The target was a bacteriocin immunity protein from Streptococcus, or possibly one domain of it: MPQSKNEQDKKVLSVVQELSQLLIGYKYDEAWGKAGELSGLLKNTESLTLPSYMLDMLKQHLKSYYYQQEQVNKSHKAQLAIGHKLEDFQ

The starting binder was a nanobody of 118 residues: EVQLVESGGGVVQPGRSLRLSCAASGFTFSEFGMDWVRQAPGKGLEWIGNINPLDFTSYNPSLKSLVTISRDDSTNTLYLQMNSLRAEDTAIYYCARDGPYNPRIEYWGKGTLVTVSS

Co-folded model of the target and the binder:
Amino acid sequence: MPQSKNEQDKKVLSVVQELSQLLIGYKYDEAWGKAGELSGLLKNTESLTLPSYMLDMLKQHLKSYYYQQEQVNKSHKAQLAIGHKLEDFQ
Amino acid sequence: EVQLVESGGGVVQPGRSLRLSCAASGFTFSEFGMDWVRQAPGKGLEWIGNINPLDFTSYNPSLKSLVTISRDDSTNTLYLQMNSLRAEDTAIYYCARDGPYNPRIEYWGKGTLVTVSS
């Protein structure tokens, strides 16, 4: 059971709930941002007291999510040189 | 404000290795995917690769065996290791950050020049 007074544990659980609701609601742009937020929280492990099996499960789900996103975006990024102006990089 | 500052460029001999660094500030680095992009003289932009917040890397297939991307979230630093450099690797190398709402590249540094020359 997560410690109710640990603010970082509570934030992880809240972000997980928000991410789940965004995905259920097909709000993929917001889900992308929330996944980044969750990833950042899970990398700062010294501030977390959640059980390690829960942290591992969350990281595994994020890895699956990122793998799918990378497969979709990989070829588009490799073609980045077409259509970008120099001023767009400043 | 978001700032990305590349460093480590310079003149290197063919066949040598070089590591570029990118110092990031103005955002929570650990929450964002990061990219390397380069532009050779007279050419368009070429995406090199990406590293996501969980350290998963993805590379341009044409460059996959020549480069390695890594990150250090404790120092807000992105790295590009390049090996077996060739004259065609001469380019301005840019550090870039993915957008907050999609995996598109939205913020860019000013670049660091790498010249591969005898």

The site was largely helical. One stretch of the target supplied Trp32 and the small Gly33, Gly36 and Ser39, flanked by Asp29 and Lys43. Another supplied Tyr66, Tyr67, Glu70, Lys74 and Lys77 before running into a loop at Ile82. Residues are numbered sequentially along each chain, not by an antibody scheme. All structures and binding outcomes described here were computed rather than measured. Each mutant was made from, and compared with, the best design so far, called the parent.

The N52L mutant, edited in CDR2, had a higher predicted affinity than the starting binder and became the parent. With asparagine here, the nanobody could not be placed reliably on the target. With leucine it could, and the new side chain lay against the target's Trp32, Tyr66 and Glu70. A hydrocarbon probably suited these aromatic neighbors better than an amide, which is costly to strip of water.

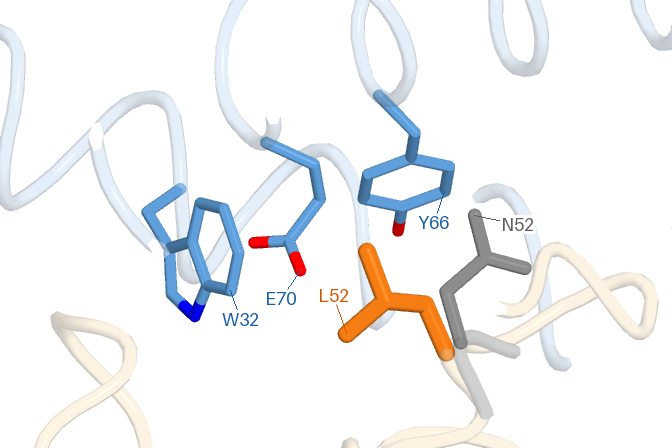
The N52L edit, with the old side chain in gray, the new one in orange and the target's Trp32, Tyr66 and Glu70 in blue. These views use one predicted model apiece and draw its polar contacts as dashes; only those that persist from model to model count as bonds in the text.

In CDR1, E31Q left the predicted affinity about the same, and the parent was retained. Glutamine rested on the target's Gly36 and Glu37 just as glutamate had. Removing a negative charge beside Glu37 might have relieved some repulsion, but the contact seemed to depend little on charge.

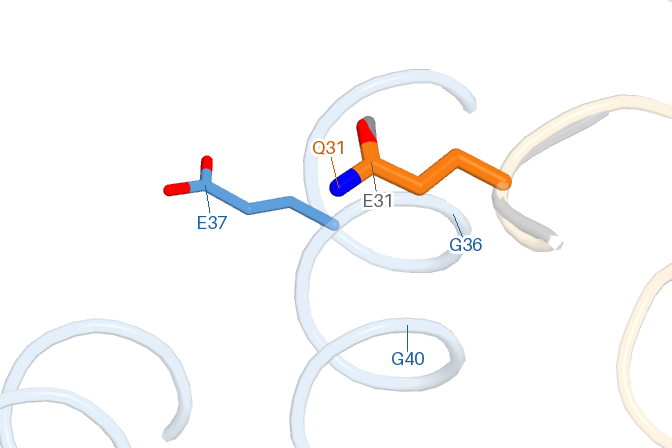
The E31Q edit beside target residues Gly36, Glu37 and Gly40.

The CDR2 mutant D55E was expected to bind about as well as the parent and was set aside. Either acid formed a salt bridge with the target's Lys43, whose flexible side chain presumably accommodated the extra methylene. A new backbone hydrogen bond between the binder's Asn102 and the target's Trp32 brought no evident benefit.

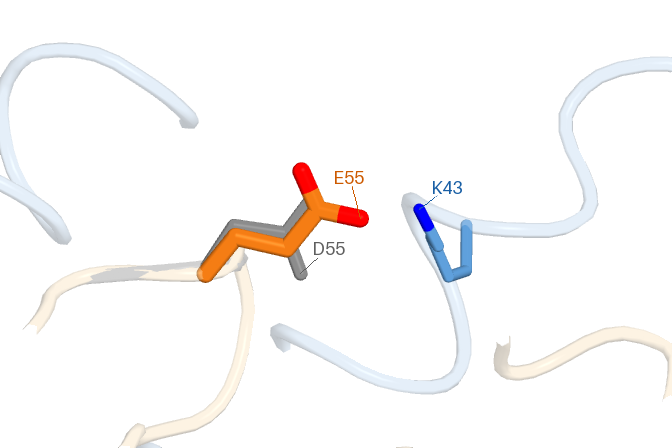
The D55E edit beside target residue Lys43.

With P103F, in CDR3, the predicted affinity was lower, so proline stayed. It had packed against the target's Trp32 and Asn73 while its backbone hydrogen-bonded to Lys77. The mutant had no dependable binding arrangement. Proline's compact ring may have both fitted the space and held the loop in shape, which a bulky, freely rotating phenyl group would do poorly.

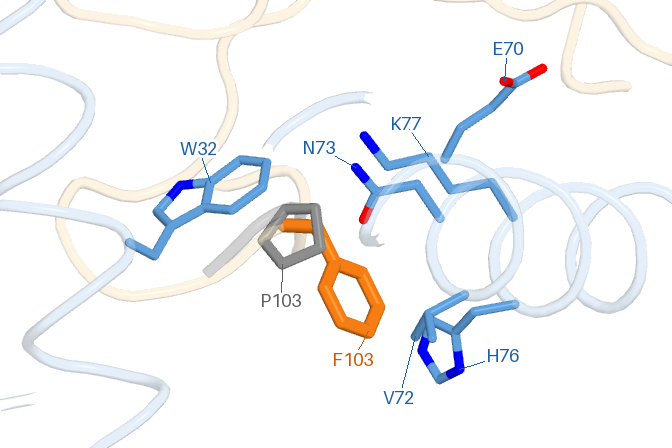
The P103F edit among target residues including Trp32, Asn73 and Lys77.

The double mutant F56L/Y101H, spanning CDR2 and CDR3, was expected to be a stronger binder, and both edits were carried forward. The binder's Phe56 had touched the target's Tyr66, Tyr67 and Glu70, whereas leucine lay against Lys63 and Tyr66. Histidine at 101 kept tyrosine's contact with the target's Asp29, and the binder's Ser58 lost its hydrogen bond to Glu70. The smaller side chains may have settled more easily, but the contacts offered no clear explanation, and neither edit could be credited alone.

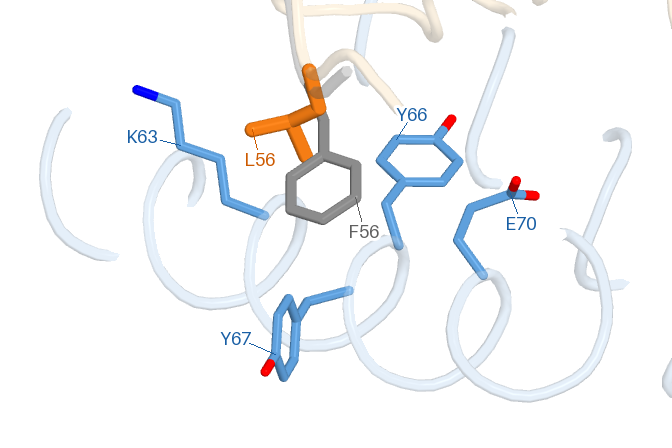
The F56L edit among target residues Lys63, Tyr66, Tyr67 and Glu70.

Predicted affinity was higher for the CDR3 mutant P100K, which became the parent. Proline had only grazed the target's Trp32. Lysine made a main-chain hydrogen bond with the backbone of the target's Gly33, and the bond from the binder's Ser58 to Glu70 returned. Proline restricts the backbone and has no amide hydrogen to donate, so the gain plausibly owed more to its removal than to lysine's charge.

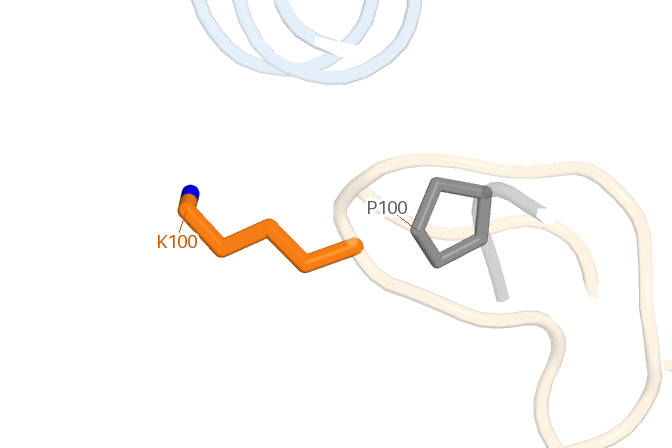
The P100K edit, with the old binder laid onto the new pose.

Combining edits in CDR1 and CDR2, D35N/L54S was expected to be a weaker binder and was dropped. The salt bridge from the binder's Asp35 to the target's Lys77 became a hydrogen bond. At 54, leucine had packed against the target's Leu62 and Lys63, while serine met Lys63 and Tyr66. Among other shifts, the binder's Pro53 left the target's Ser39 and gained a backbone hydrogen bond to Lys43, and the binder's Arg71 came near that like-charged lysine. Lost charge pairing, reduced nonpolar contact and repulsion could each have contributed.

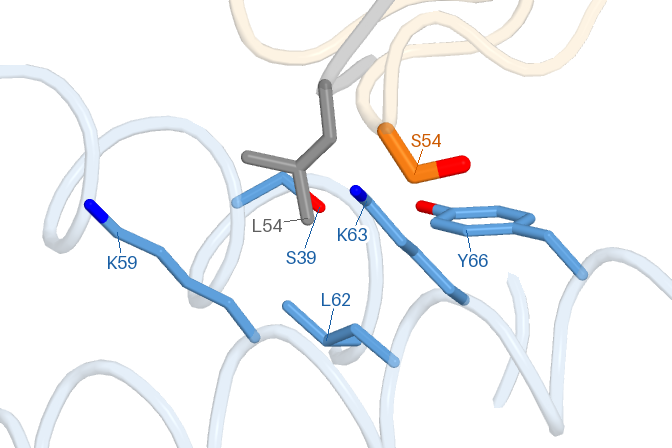
The L54S edit among target residues Ser39, Lys59, Leu62, Lys63 and Tyr66.

The CDR2 edit P53R gave a far lower predicted affinity and was rejected. Proline had sat against the target's Ser39 and Tyr66, and with arginine no convincing complex emerged. A long, charged side chain probably had no room where these stretches of the target met, and the loop may also have needed proline's rigidity.

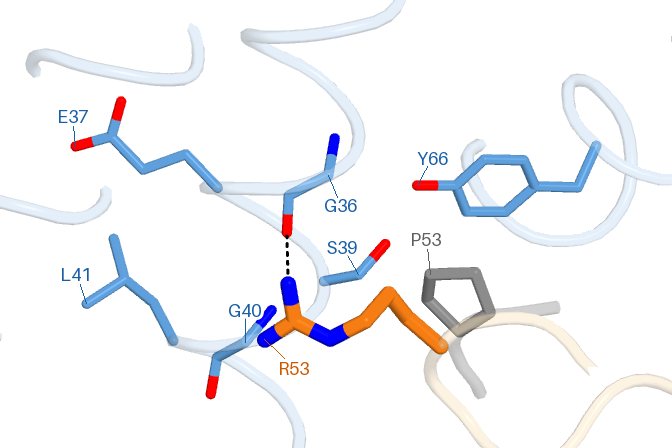
The P53R edit among target residues including Gly36, Ser39, Gly40 and Tyr66.

At the next position, L54E made little difference to predicted affinity, and leucine remained. Glutamate preserved the contacts with the target's Leu62 and Lys63, reached Tyr66, hydrogen-bonded to Ser39 and formed a salt bridge with Lys59. Meanwhile the binder's Pro53 lost its contact with Ser39, and its Asp55 lost the bridge to Lys43. These losses, with the cost of desolvating a carboxylate, may have cancelled the gains.

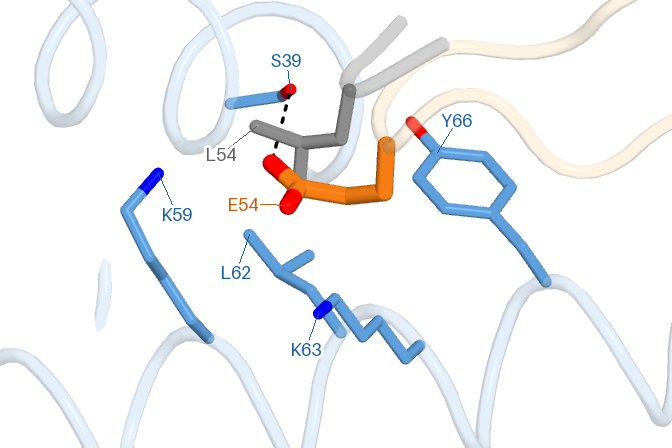
The L54E edit among target residues Ser39, Lys59, Leu62, Lys63 and Tyr66.

The N102S mutant, altered in CDR3, was expected to be a stronger binder and took over as parent. Serine made a backbone hydrogen bond to the target's Trp32, as asparagine had, so the contacts did not explain the gain. A smaller side chain may simply have fitted the loop better.

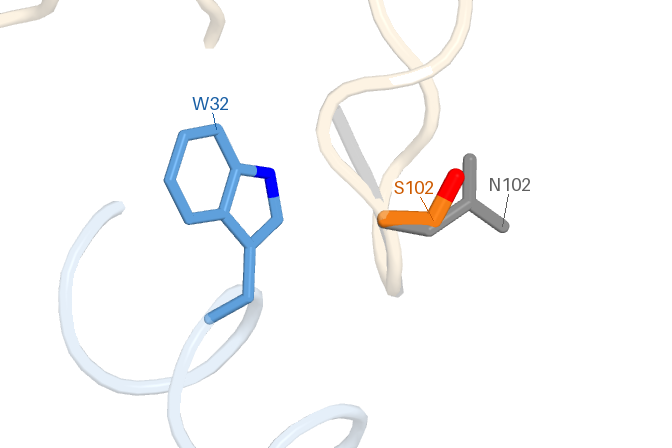
The N102S edit beside target residue Trp32.

For L52Y/D98N, in CDR2 and CDR3, the predicted affinity was lower, and neither edit was kept. Tyrosine retained leucine's contacts with the target's Trp32, Tyr66 and Glu70. The binder's Asp98 had formed a salt bridge with the target's Lys77, but asparagine merely brushed that lysine and Trp32. Hydrogen bonds from the binder's Leu45 and Asn50 to the target's Ile82 and Glu70, respectively, also disappeared. The lost charge pair was a plausible cause, though this mutant alone could not separate the edits.

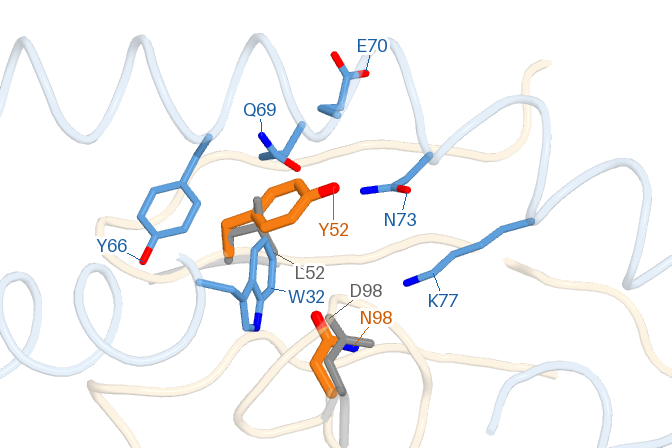
The L52Y/D98N edits among target residues including Trp32, Tyr66, Glu70 and Lys77.

The CDR2 mutant L54Y was expected to be a weaker binder and was discarded. Leucine in this parent touched the target's Ser39, Leu62 and Lys63, and tyrosine exchanged Ser39 for Lys59. The binder's Asp55 lost its bridge to Lys43, and its Leu45 lost the backbone bond to Ile82. Since L54E had given up the same bridge without a net penalty, the ring may have displaced its neighbors without supplying glutamate's compensating polar bonds.

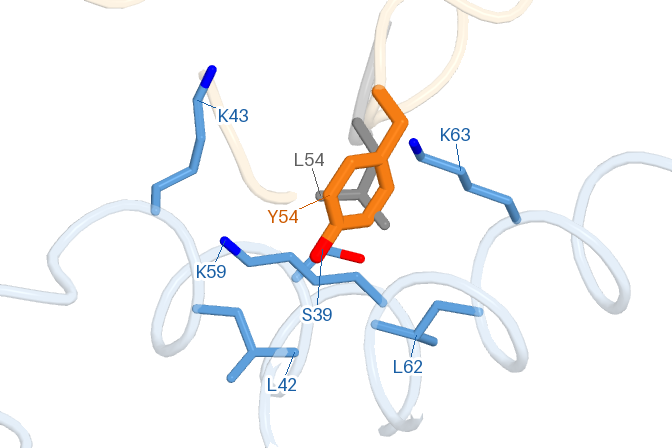
The L54Y edit among target residues including Ser39, Lys43, Lys59, Leu62 and Lys63.

With G99L, in CDR3, the predicted affinity was far lower, and glycine was retained. Its backbone had hydrogen-bonded to the target's Trp32, which leucine hardly reached. The binder's Lys100 also lost its bond to Gly33, and its framework Leu45 lost contacts with the target's Ile82 and Phe89. Glycine permits backbone angles that other residues resist, so leucine probably reshaped the loop and disturbed the wider interface.

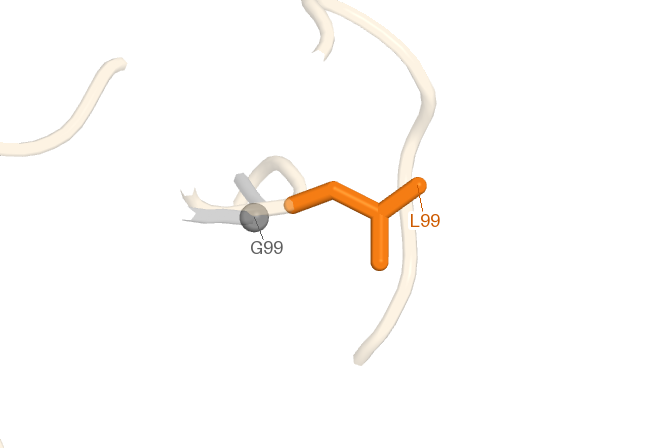
The G99L edit, with no target residue near enough to be drawn.

The CDR3 edit H101N left predicted affinity essentially unchanged and was not adopted. Asparagine lay against the target's Asp29, as histidine and tyrosine had before it. That contact evidently did not require a ring.

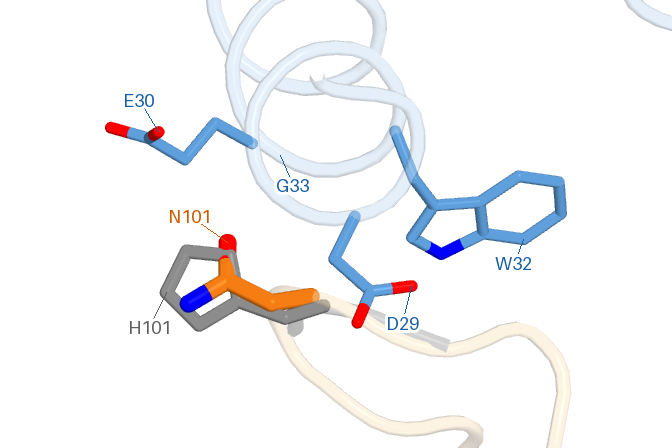
The H101N edit beside target residues Asp29, Glu30, Trp32 and Gly33.

Made alone, L52Y was expected to bind about as strongly as the parent, which stayed in place. Tyrosine kept the packing against the target's Trp32, Tyr66 and Glu70 and added a hydrogen bond to its Asn73, while the binder's Asn50 lost its bond to Glu70. This apparently even trade pointed to D98N as the likely liability in the earlier double mutant.

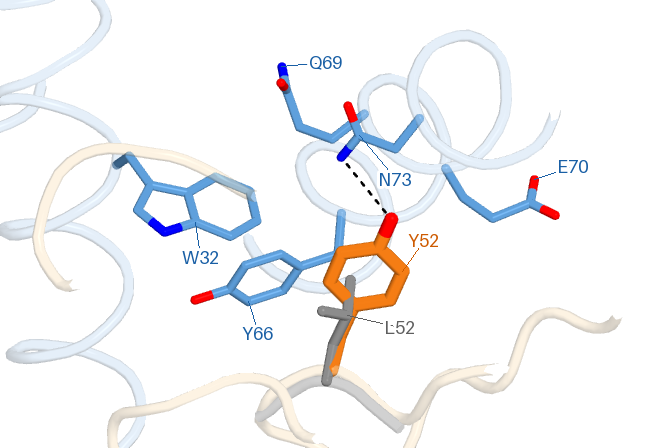
The L52Y edit among target residues Trp32, Tyr66, Gln69, Glu70 and Asn73.

Predicted affinity held roughly level with R104H, in CDR3, and arginine was kept. It had no lasting partner on the target, and histidine only skimmed the target's His76, as might be expected at the rim of an interface. The backbone bond from the binder's Leu45 to Ile82 was lost here too, suggesting that its loss alone did not explain the earlier declines.

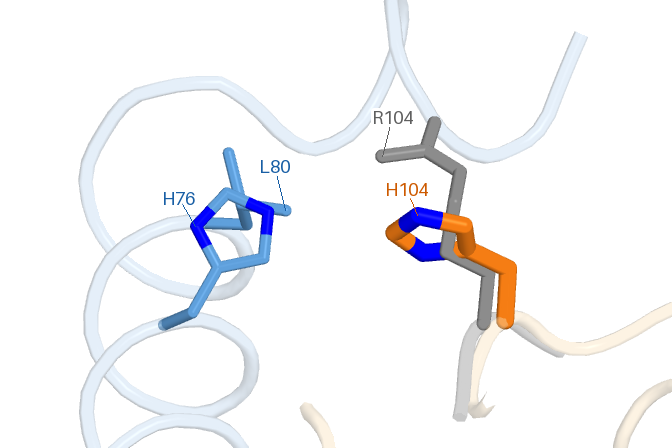
The R104H edit near target residues His76 and Leu80.

The S58K mutant, edited in CDR2, was expected to be a weaker binder and did not replace the parent. Serine had hydrogen-bonded to the target's Glu70 and rested against its Lys74. Lysine still touched Glu70 but lost the bond and brought a positive charge close to Lys74. The binder's Trp47 also parted from Lys74 and Ala78, and its Leu56 from Tyr67. Repulsion and bulk probably outweighed any attraction to the glutamate.

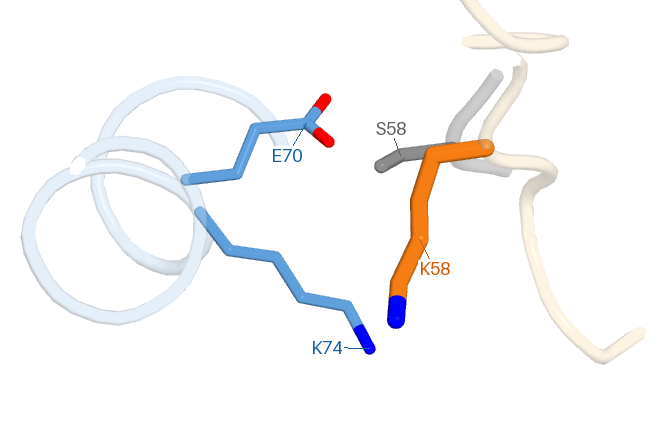
The S58K edit beside target residues Glu70 and Lys74.

The best design of the series carried N52L/F56L/P100K/Y101H/N102S. Its interface was modelled with confidence, and its predicted affinity was far higher than that of the starting binder.

Its sequence was: EVQLVESGGGVVQPGRSLRLSCAASGFTFSEFGMDWVRQAPGKGLEWIGNILPLDLTSYNPSLKSLVTISRDDSTNTLYLQMNSLRAEDTAIYYCARDGKHSPRIEYWGKGTLVTVSS

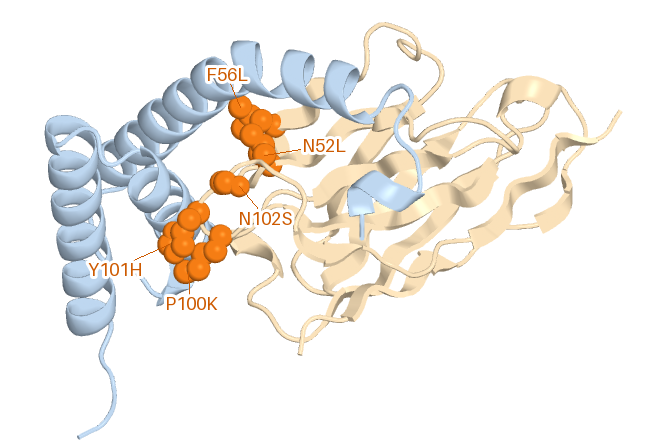
The whole final complex, with the target in pale blue, the binder in pale orange and the side chains that differ from the start as orange spheres.

Taken together, the predictions favored a binder that covered the target's Trp32 and Tyr66 with closely fitting, largely nonpolar side chains. Leucine or tyrosine served at binder position 52, supported by prolines at 53 and 103. Leucine at 56 was favored together with histidine at 101, although their separate worth remained unknown. In CDR3, backbone hydrogen bonds to the target's Trp32 and Gly33 went with glycine at 99, lysine rather than proline at 100, and serine at 102.

Around this center, the favored design met the target's lysines with acids: Asp35 and Asp98 at Lys77, and Asp73 and an acid at 55 at Lys43. The binder's small, polar Asn50 and Ser58 bonded to the target's Glu70, while its framework Leu45, Trp47 and Trp108 engaged the region from Lys74 to Phe89. Binder positions 31, 101 and 104 tolerated the alternatives noted, and 54 accepted leucine or glutamate. The predictions argued against asparagine at 52, tyrosine at 54, a long cation at 58, bulky replacements at 103 and especially at 53 and 99, and, less certainly, neutralizing the acids that faced the target's Lys77.